Nanobody designs against a Streptomyces acetyltransferase

Target acetyltransferase: MGVVIRTATGADRELVVGLLDEAFQDDPVSGWVFPGAEYRRATHHRLMAAFTDIVLDAGRIDLTEDGSACALWMPTPAGEHDEDDDGPALVREAVDPANERVELIGRLTAEIHPAERAHEYLWMIGVRPGRQGEGLGGALIGSVLDRCDDDGVPAYLEASSARSRRLYERLGFELLGSPLELPDGPPMFPMWREPRATAS

Starting nanobody, numbered sequentially rather than by an antibody scheme: QVQLQESGGGLVQAGGSLRLSCAASGTTSSLVIGGWYRQAPGKERELVAGILGYNRTFYADSVKSRFTISRDNAKNTVYLQMNSLKPEDTAVYYCAALRVRYPMTLYWGQGTQVTVSS

A model of the two together, with the target as the first chain:
């Protein structure tokens, strides 16, 4: 009954971009960033491409063998670093210079991101429409969380819906502080998971 | 950790061309998402051109059709080909790379001077 999971490479780029673009079309946060279904269909893939390229370079993408679900992970060191200027703006320029919400969500999520302890950051997880409810998301997350437990590493994410919050709670994530309020948009829910003790 | 080093600046006559290079060194970061910025005296730094992954480039309106950004992955180097240069292109040009860390930030080179005489 096991789901076969592998690490994506540059050869998987277009598969991952397409999967994320399709999976997030109806996501409330994606809808806020890209208001209007026609605009979102035309443009949203550019943000997914940016995220995919960033994570292929600096993180890890786990992908089900059949290409129906993926999770984008970023190892995040402890400590704050110098307040910086135009990272989110560069992403906005790559996606749509007129779309200020692309830049704003990057700045808002960075502002609340915990800095005290090194952790694994689940940046995005997507399941192809028609395959949701089959436990694929849980399987993808669980494989990394098992490694986090072996290594004593916490995990962090911002949940975008009440449904996804329930999945993360079952996996041991707990709400971390207050929701992130997007102006005229849905809330996002920062959540933190302590590693579970293992025999040693 | 990541160091970005620009080269290729200099003095050029209006209508001329220059090619800037930005080489990344240090740990494991690549120039997957990067760009060129410029700053003229007394002005704010502005984006000139950017590159995203393998197939997306973008440009400021003021340089479209005249400047071309490209990348050589084997050398971990990004180039800016600048044609039909104008005196208003005179500035210090900076290479920047987007590193996805908390918070998302840019790493900057030290800059290279481009001076376009009329």
């Amino acid at each position: 009954m096991g789901v076969v999971i592998r690490t994506a490479t540059g050869a998987d780029r277009e598969l991952v971009v397409g999967l994320l673009d399709e999976a997030f079309q109806d996501d409330p946060v994606s809808g806020w960033v890209f208001p209007g279904a026609e605009y979102r269909r035309a443009t949203h893939h550019r943000l997914m491409a940016a995220f995919t390229d960033i994570v292929l370079d600096a993180g890890r993408i786990d992908l089900t063998e059949d290409g129906s679900a993926c999770a984008l992970w970023m190892p995040t060191p402890a400590g704050e670093h110098d307040e910086d200027d135009d990272g989110p703006a560069l992403v906005r320029e790559a996606v749509d210079p007129a779309n200020e919400r692309v830049e704003l969500i990057g700045r808002l999520t960075a502002e609340i991101h915990p800095a005290e302890r090194a952790h694994e950051y689940l940046w995005m997880i997507g399941v192809r429409p028609g395959r949701q409810g089959e436990g694929l998301g849980g399987a993808l997350i669980g494989s990394v969380l098992d490694r986090c437990d072996d290594d004593g590493v916490p995990a962090y994410l911002e949940a975008s819906s009440a449904r996804s919050r329930r999945l993360y709670e079952r996996l041991g994530f707990e709400l971390l502080g207050s929701p992130l309020e997007l102006p005229d948009g849905p809330p996002m829910f920062p959540m933190w998971r302590e590693p579970r003790a293992t025999a040693s | 950790q990541v160091q970005l080093q620009e080269s290729g600046g200099g003095l050029v006559q209006a209508g001329g061309s220059l090619r800037l290079s930005c080489a990344a060194s240090g740990t494991t970061s690549s120039l997957v998402i990067g760009g060129w910025y410029r700053q003229a005296p007394g002005k704010e730094r502005e984006l000139v051109a950017g590159i995203l992954g393998y197939n997306r480039t973008f440009y400021a309106d003021s340089v479209k059709s005249r400047f071309t950004i490209s990348r050589d992955n084997a050398k971990n180097t990004v180039y800016l080909q600048m044609n039909s240069l104008k005196p208003e292109d005179t500035a210090v040009y900076y290479c920047a790379a987007l590193r996805v860390r908390y918070p998302m930030t840019l790493y900057w080179g030290q800059g290279t001077q481009v001076t376009v005489s009329s």

All structures and binding changes described here are computational predictions, not experimental observations.

Computationally, the binder carrying Leu98Val in CDR3 bound unfavorably compared with the starting design, the first incumbent. Leu98 had rested against the target's Ile54 and Gly87, and the valine variant could not be placed with confidence. The shorter side chain may have been unable to span those two helical residues.

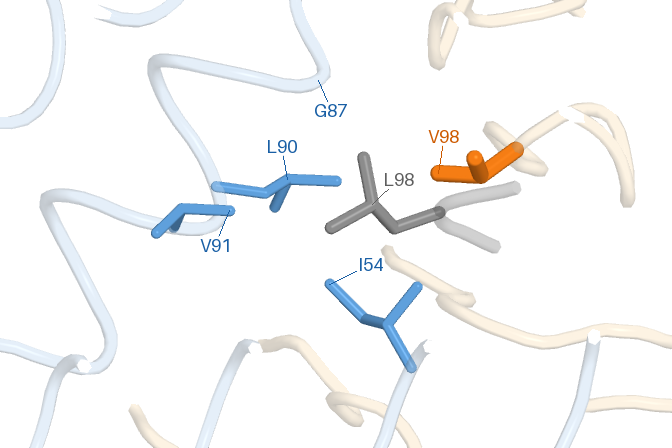
Leu98Val near the target's Ile54, Gly87, Leu90 and Val91, with the old side chain in gray, the new one in orange and target residues in blue. Here and below, any dashes link polar atoms that lie close in one sampled model; only those that persist from model to model count as bonds in the text.

Swapped into the incumbent, Phe58Asn in CDR2 was predicted to impair binding severely. The phenylalanine had lain across Leu90, Glu93 and Ala94 on one face of a target helix. No reliable binding geometry emerged with asparagine, which is small, polar and presumably a poor cover for that largely nonpolar patch.

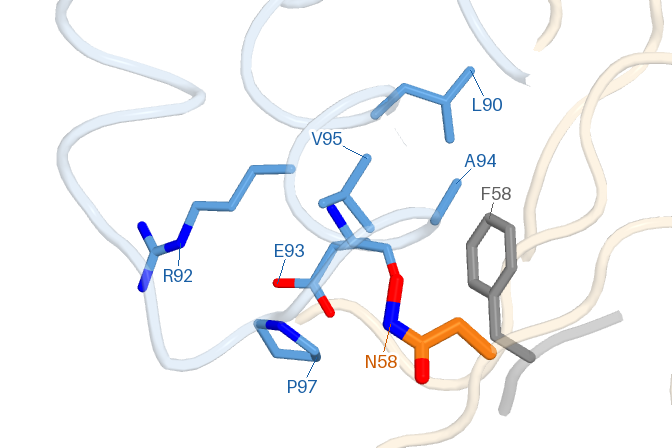
Phe58Asn near the target's Leu90, Glu93 and Ala94.

With Phe58Ile, the complex was expected to form less readily. Isoleucine preserved the hydrophobic character, yet the binder's placement was again uncertain. This suggested that the target helix favored the breadth and flat shape of the ring as well as its nonpolar surface.

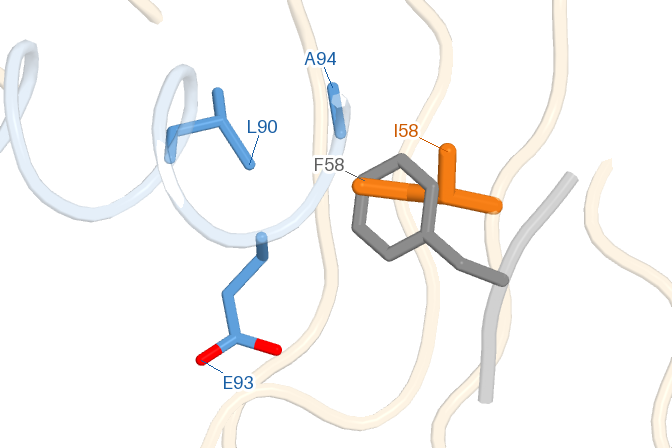
Phe58Ile beside the target's Leu90, Glu93 and Ala94.

The design carrying Thr105Ser in CDR3 compared favorably with the incumbent in predicted binding, and replaced it. Thr105 had pressed against Asp84 in the target's acidic loop, whereas serine only grazed Asp84, Asp85 and Gly87. Elsewhere, the binder's Val32 reached the target's Ile54, and its Tyr102 gained a hydrogen bond to Thr109 and contact with Tyr121. Removing a methyl group beside the carboxylates may have let CDR3 settle more comfortably.

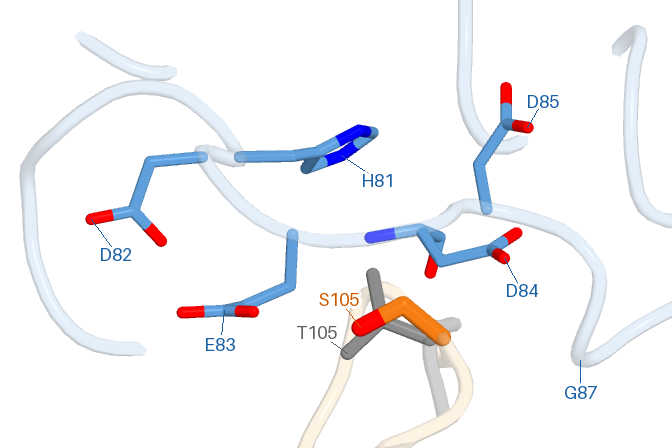
Thr105Ser among the target's Asp84, Asp85 and Gly87.

Introduced together, Phe58Tyr and Tyr102Thr sharply impaired modelled binding. Phe58 had covered the target's Leu90 helix, while Tyr102 had hydrogen-bonded to Thr109 and the Ala110 backbone and nestled among His113, Tyr121 and Trp123. The variant had no dependable pose, so the cost of adding a hydroxyl at one site could not be separated from that of removing a ring at the other.

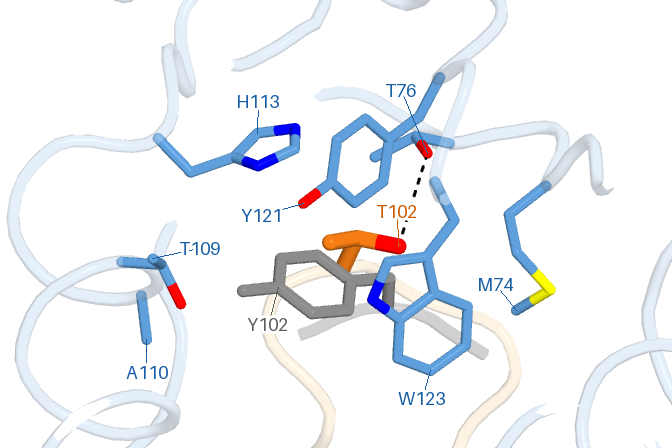
Tyr102Thr near the target's Thr109, Ala110, His113, Tyr121 and Trp123.

When the binder underwent Ile33Leu in CDR1, the complex was predicted to form more readily, and the substitution was kept. Isoleucine had touched the target's Ile54 and Leu90, while leucine met Leu90 and Val91. Moving the branch point outward may have suited that nonpolar helix face, although the binder lost contacts from Tyr54 to the target's Arg13 and from Leu98 to Gly87.

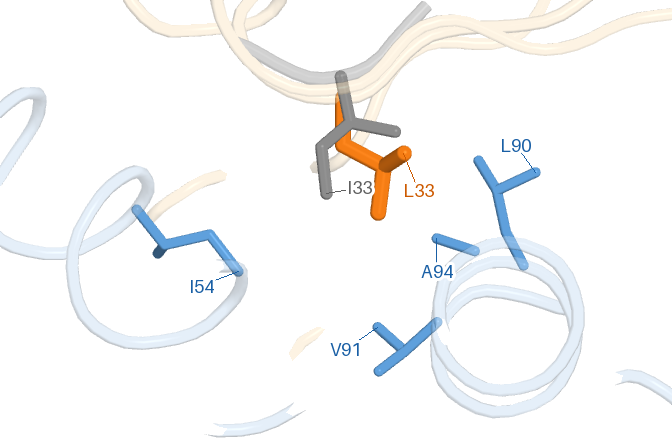
Ile33Leu near the target's Ile54, Leu90 and Val91.

Computationally, the binder carrying Val32Ile and Ser105Leu bound unfavorably compared with the incumbent. Ile32 in CDR1 kept valine's contacts with the target's Asp53 and Asp57 but lost Ile54, and Leu105 sat against Asp85 as serine had. Both substitutions put more hydrocarbon beside acidic residues, a plausible cost, though neither was tested alone.

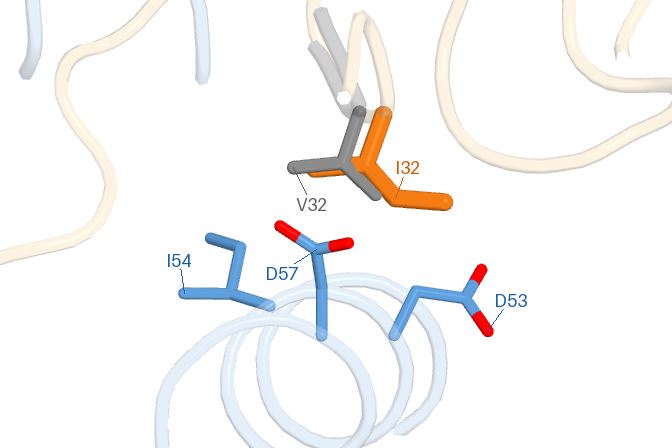
Val32Ile beside the target's Asp53, Ile54 and Asp57.

Swapped into the incumbent, Tyr54Val in CDR2 boosted predicted binding and was carried forward. The tyrosine had no lasting contact with the target, whereas valine leaned on Arg13. The binder's Leu47, Leu52 and Arg56 also picked up the target's Leu90, Ile54 and Ala94, respectively, while Leu33 and Ser105 lost touch with Val91 and Asp85. Shedding an idle ring may have allowed CDR2 to sit closer.

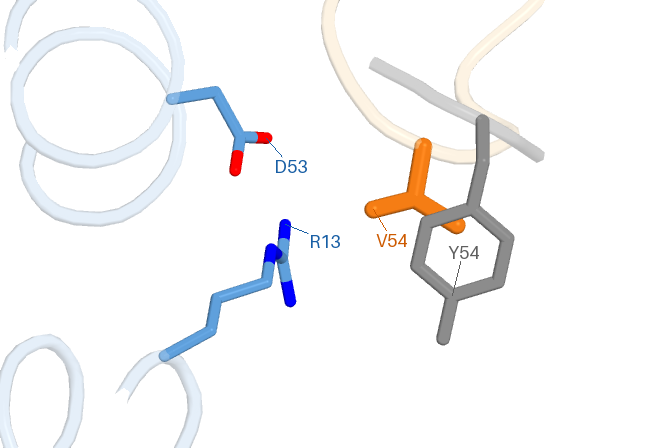
Tyr54Val near the target's Arg13 and Asp53.

With Pro103Lys in CDR3, the complex was expected to form less readily. Proline had rested on the target's Ala110, which lysine only brushed, and the binder shifted. Its Arg71 gained a salt bridge to Asp57, but Ser30 lost a hydrogen bond to that residue, Val32 left the target's Asp53 and Ile54, and Arg56 approached the similarly charged Arg13. The loss seemed to reflect this rearrangement more than any basic intolerance of lysine.

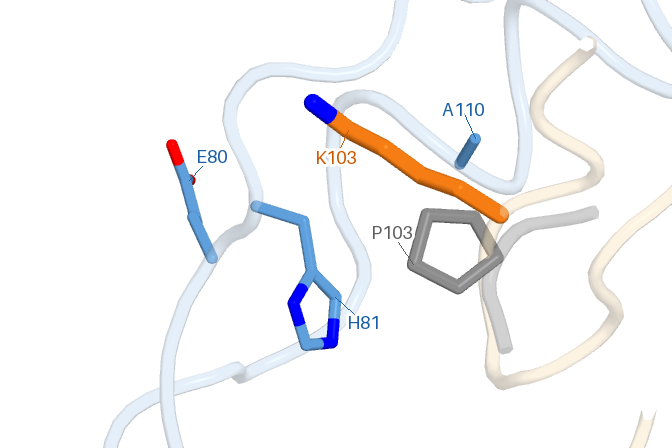
Pro103Lys near the target's Glu80, His81 and Ala110.

The design carrying Arg56Leu and Phe58Ile fell far short of the incumbent in computed binding and could not be positioned reliably. Arg56 had sat near the positive charge of the target's Arg46, but it had also touched Ala94 and hydrogen-bonded to its backbone. Any relief from removing the charge did not offset the combined losses. Phe58Ile had already hurt alone, making it a likely contributor.

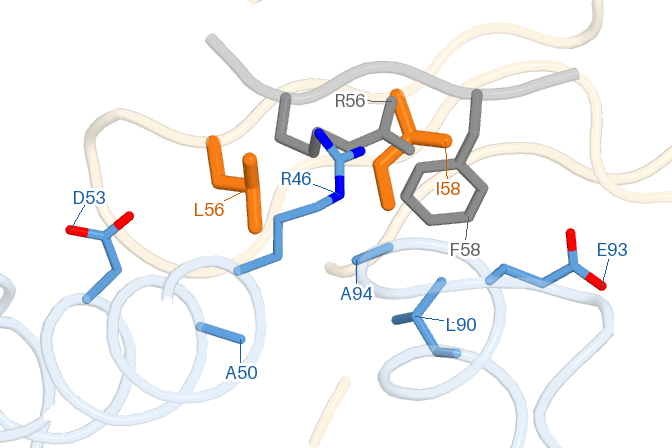
Arg56Leu and Phe58Ile near the target's Arg46, Ala50, Leu90, Glu93 and Ala94.

Introduced into the incumbent, Gly34Asp in CDR1 was predicted to impair binding severely. Glycine had only skimmed the target's Leu90, and the variant gave no trustworthy pose. So slight a contact did not explain the loss, though a charged side chain might have crowded the binder's own residues or disturbed the nonpolar surface nearby.

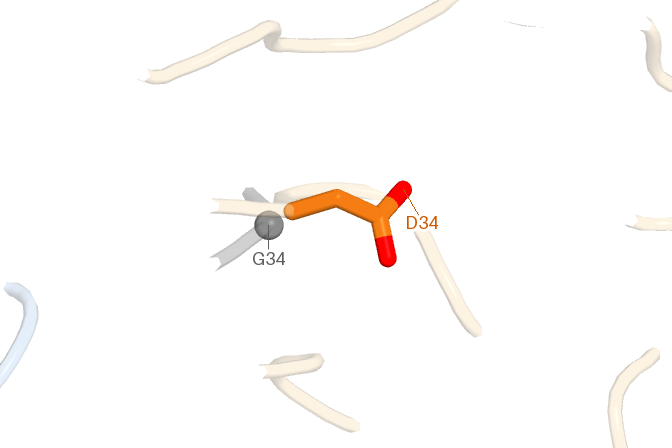
Gly34Asp, with no target residue close enough to be drawn.

With Leu52Phe and Pro103Lys together, the complex was expected to form about as readily, so the incumbent stayed. Phe52 in CDR2 kept leucine's contacts with the target's Ala50, Ile54 and Ala94 and added Asp53 and Leu90. Lys103 remained against Ala110 and formed a salt bridge with Asp84, while the binder's Ser30 again lost its hydrogen bond. Because Pro103Lys alone had been unfavorable, the larger ring appeared to compensate for it.

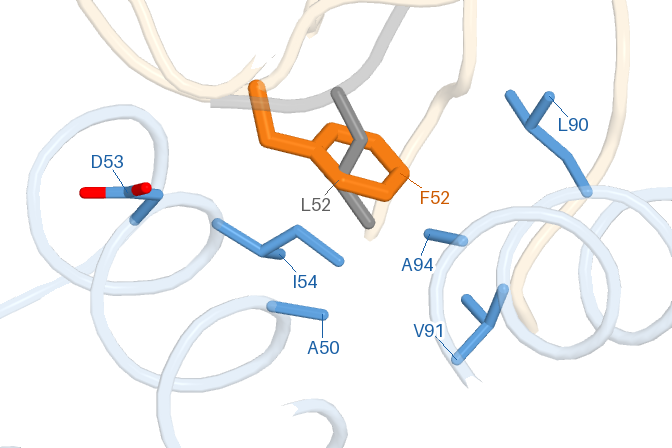
Leu52Phe among the target's Ala50, Asp53, Ile54, Leu90 and Ala94.

Computationally, the binder carrying Tyr102Gly bound comparably to the incumbent and was not kept. Tyrosine's packing against the target's Thr76, His113 and Tyr121 dwindled to glancing contacts. The binder's Pro103 and Met104 gained the target's His113 and Phe51, while CDR2 lost some contacts. The ring was evidently dispensable here, perhaps because its neighbors could adjust, which cast suspicion on Phe58Tyr in the earlier pairing with Tyr102Thr.

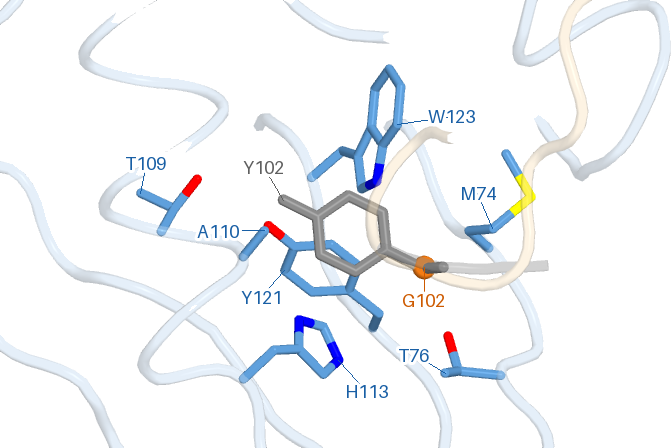
Tyr102Gly near the target's Met74, Thr76, His113, Tyr121 and Trp123.

Swapped in together, Val54Ile, Phe58Ile and Tyr102Phe greatly weakened predicted binding. The binder's Ile54 gave up the target's Arg13 and only grazed Asp53, while Phe102 remained well seated among Met74, His113, Tyr121 and Trp123. Ile58 retained Glu93 but lost Leu90 and Ala94, and the binder's Leu106 also left Leu90. Uncovering this helix was a likely cause, although the other substitutions could have contributed.

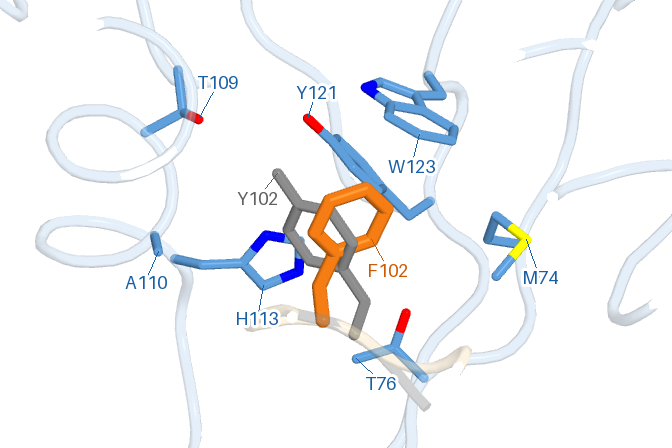
Tyr102Phe among the target's Met74, His113, Tyr121 and Trp123.

When the binder underwent Tyr102Arg and Pro103Lys, the complex was predicted to form more readily, and this design became the incumbent. Arg102 left the target's Thr76 and Tyr121, lay along His113 and Ala115, and hydrogen-bonded to the backbone of Ala110 and His113. Lys103 kept proline's contact with Ala110, and the binder's Met104 gained a backbone-to-backbone hydrogen bond with Gly87. Since lysine alone had hurt, arginine made the difference in this pairing, possibly by anchoring the loop to exposed carbonyls.

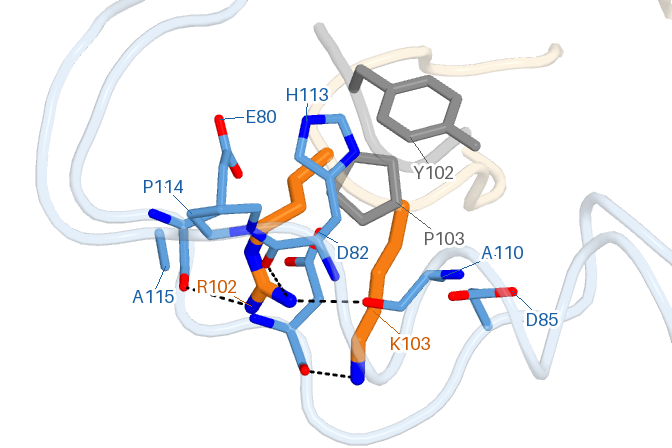
Tyr102Arg and Pro103Lys near the target's Asp85, Ala110, His113 and Ala115.

The design carrying Arg56Phe, Arg101Gly and Arg102Phe compared favorably with the incumbent in modelled binding, and all were retained. Phe56 gave up a backbone hydrogen bond to the target's Ala94 but removed the like-charge pairing with Arg46, spreading over that residue, Ala49, Ala50 and Ala94. Gly101 lost arginine's contact with Pro77 and only brushed Thr76. Phe102 traded hydrogen bonds for added packing against Gly79 and His81. The binder's Arg71 also gained a salt bridge to Asp57, while Leu33 left Leu90 and Val91. No single substitution could be credited from this design.

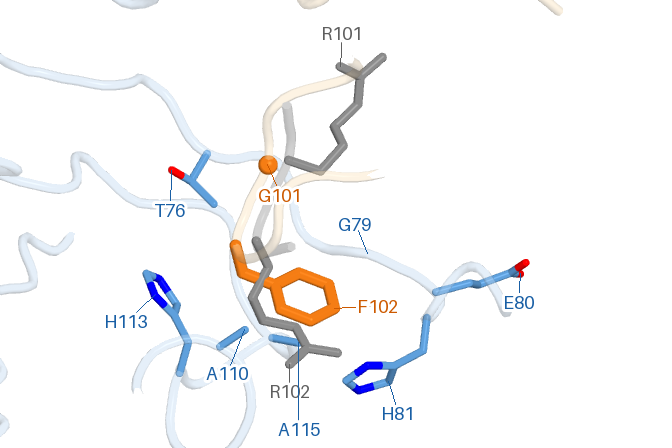
Arg102Phe and Arg101Gly near the target's Thr76, Gly79, His81, His113 and Ala115.

Swapped into the incumbent, Phe102Arg left predicted binding about the same and was not adopted. Arginine recovered its hydrogen bonds to the target backbone at Ala110 and His113 but gave up Gly79 and His81, and the binder's Lys103 lost Asp85. The two ways of binding seemed to balance, which pointed to Arg56Phe, Arg101Gly or both as the source of the preceding gain.

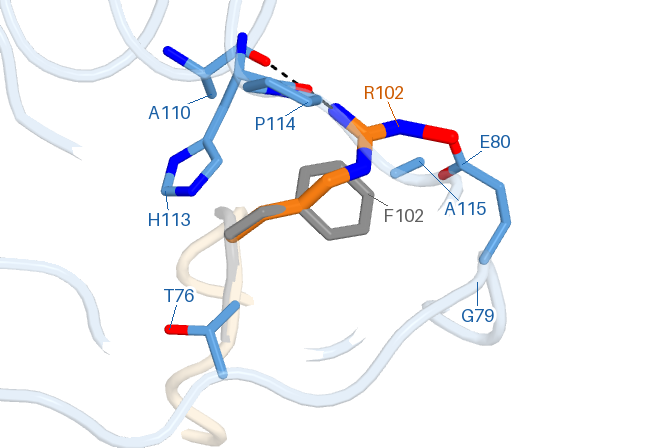
Phe102Arg near the target's Gly79, Ala110, His113 and Ala115.

The best design overall carried Ile33Leu, Tyr54Val, Arg56Phe, Arg101Gly, Tyr102Phe, Pro103Lys and Thr105Ser. It was predicted to bind far better than the starting nanobody, with a confidently modelled interface.

Final nanobody: QVQLQESGGGLVQAGGSLRLSCAASGTTSSLVLGGWYRQAPGKERELVAGILGVNFTFYADSVKSRFTISRDNAKNTVYLQMNSLKPEDTAVYYCAALRVGFKMSLYWGQGTQVTVSS

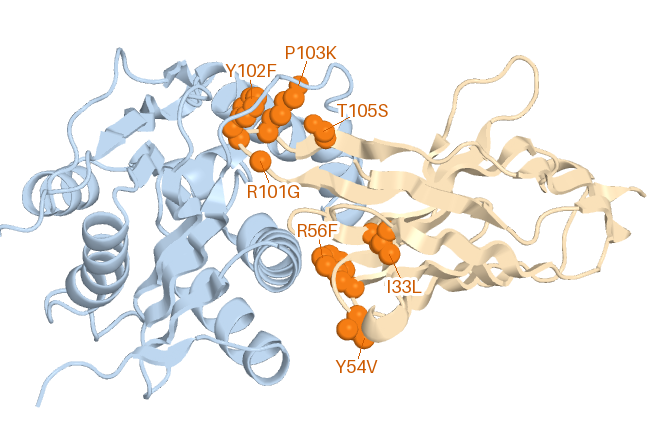
The final complex, with the target in pale blue, the binder in pale orange and the side chains that differ from the start as orange spheres.

Above all, the predictions favored nonpolar cover for the target helices bearing Ala50 and Ile54 on one side and Leu90 and Ala94 on the other. Every design that replaced the binder's Phe58 fared worse, and shortening Leu98 also hurt. Leu52, Phe56, Val100 and Met104 completed this cover in the final model, with Phe56 offering an uncharged ring to the target's Arg46. Single substitutions supported leucine at binder position 33 and valine at 54, although neither remained a main contact.

The target's acidic surface was best met with polar groups. In the final model, the binder's Arg71 and Arg99 formed salt bridges with Asp57 and Asp82, while Ser105 and Trp108 hydrogen-bonded to Asp84, although of these only position 105 was varied. Position 102 was permissive, accepting an aromatic ring, arginine or glycine in suitable backgrounds, and Lys103 was tolerated only alongside other substitutions. The predictions argued against replacing Phe58, trimming Leu98 or putting aspartate at Gly34 and, less firmly, against extra hydrocarbon at positions 32 and 105 or a positive charge facing the target's Arg46.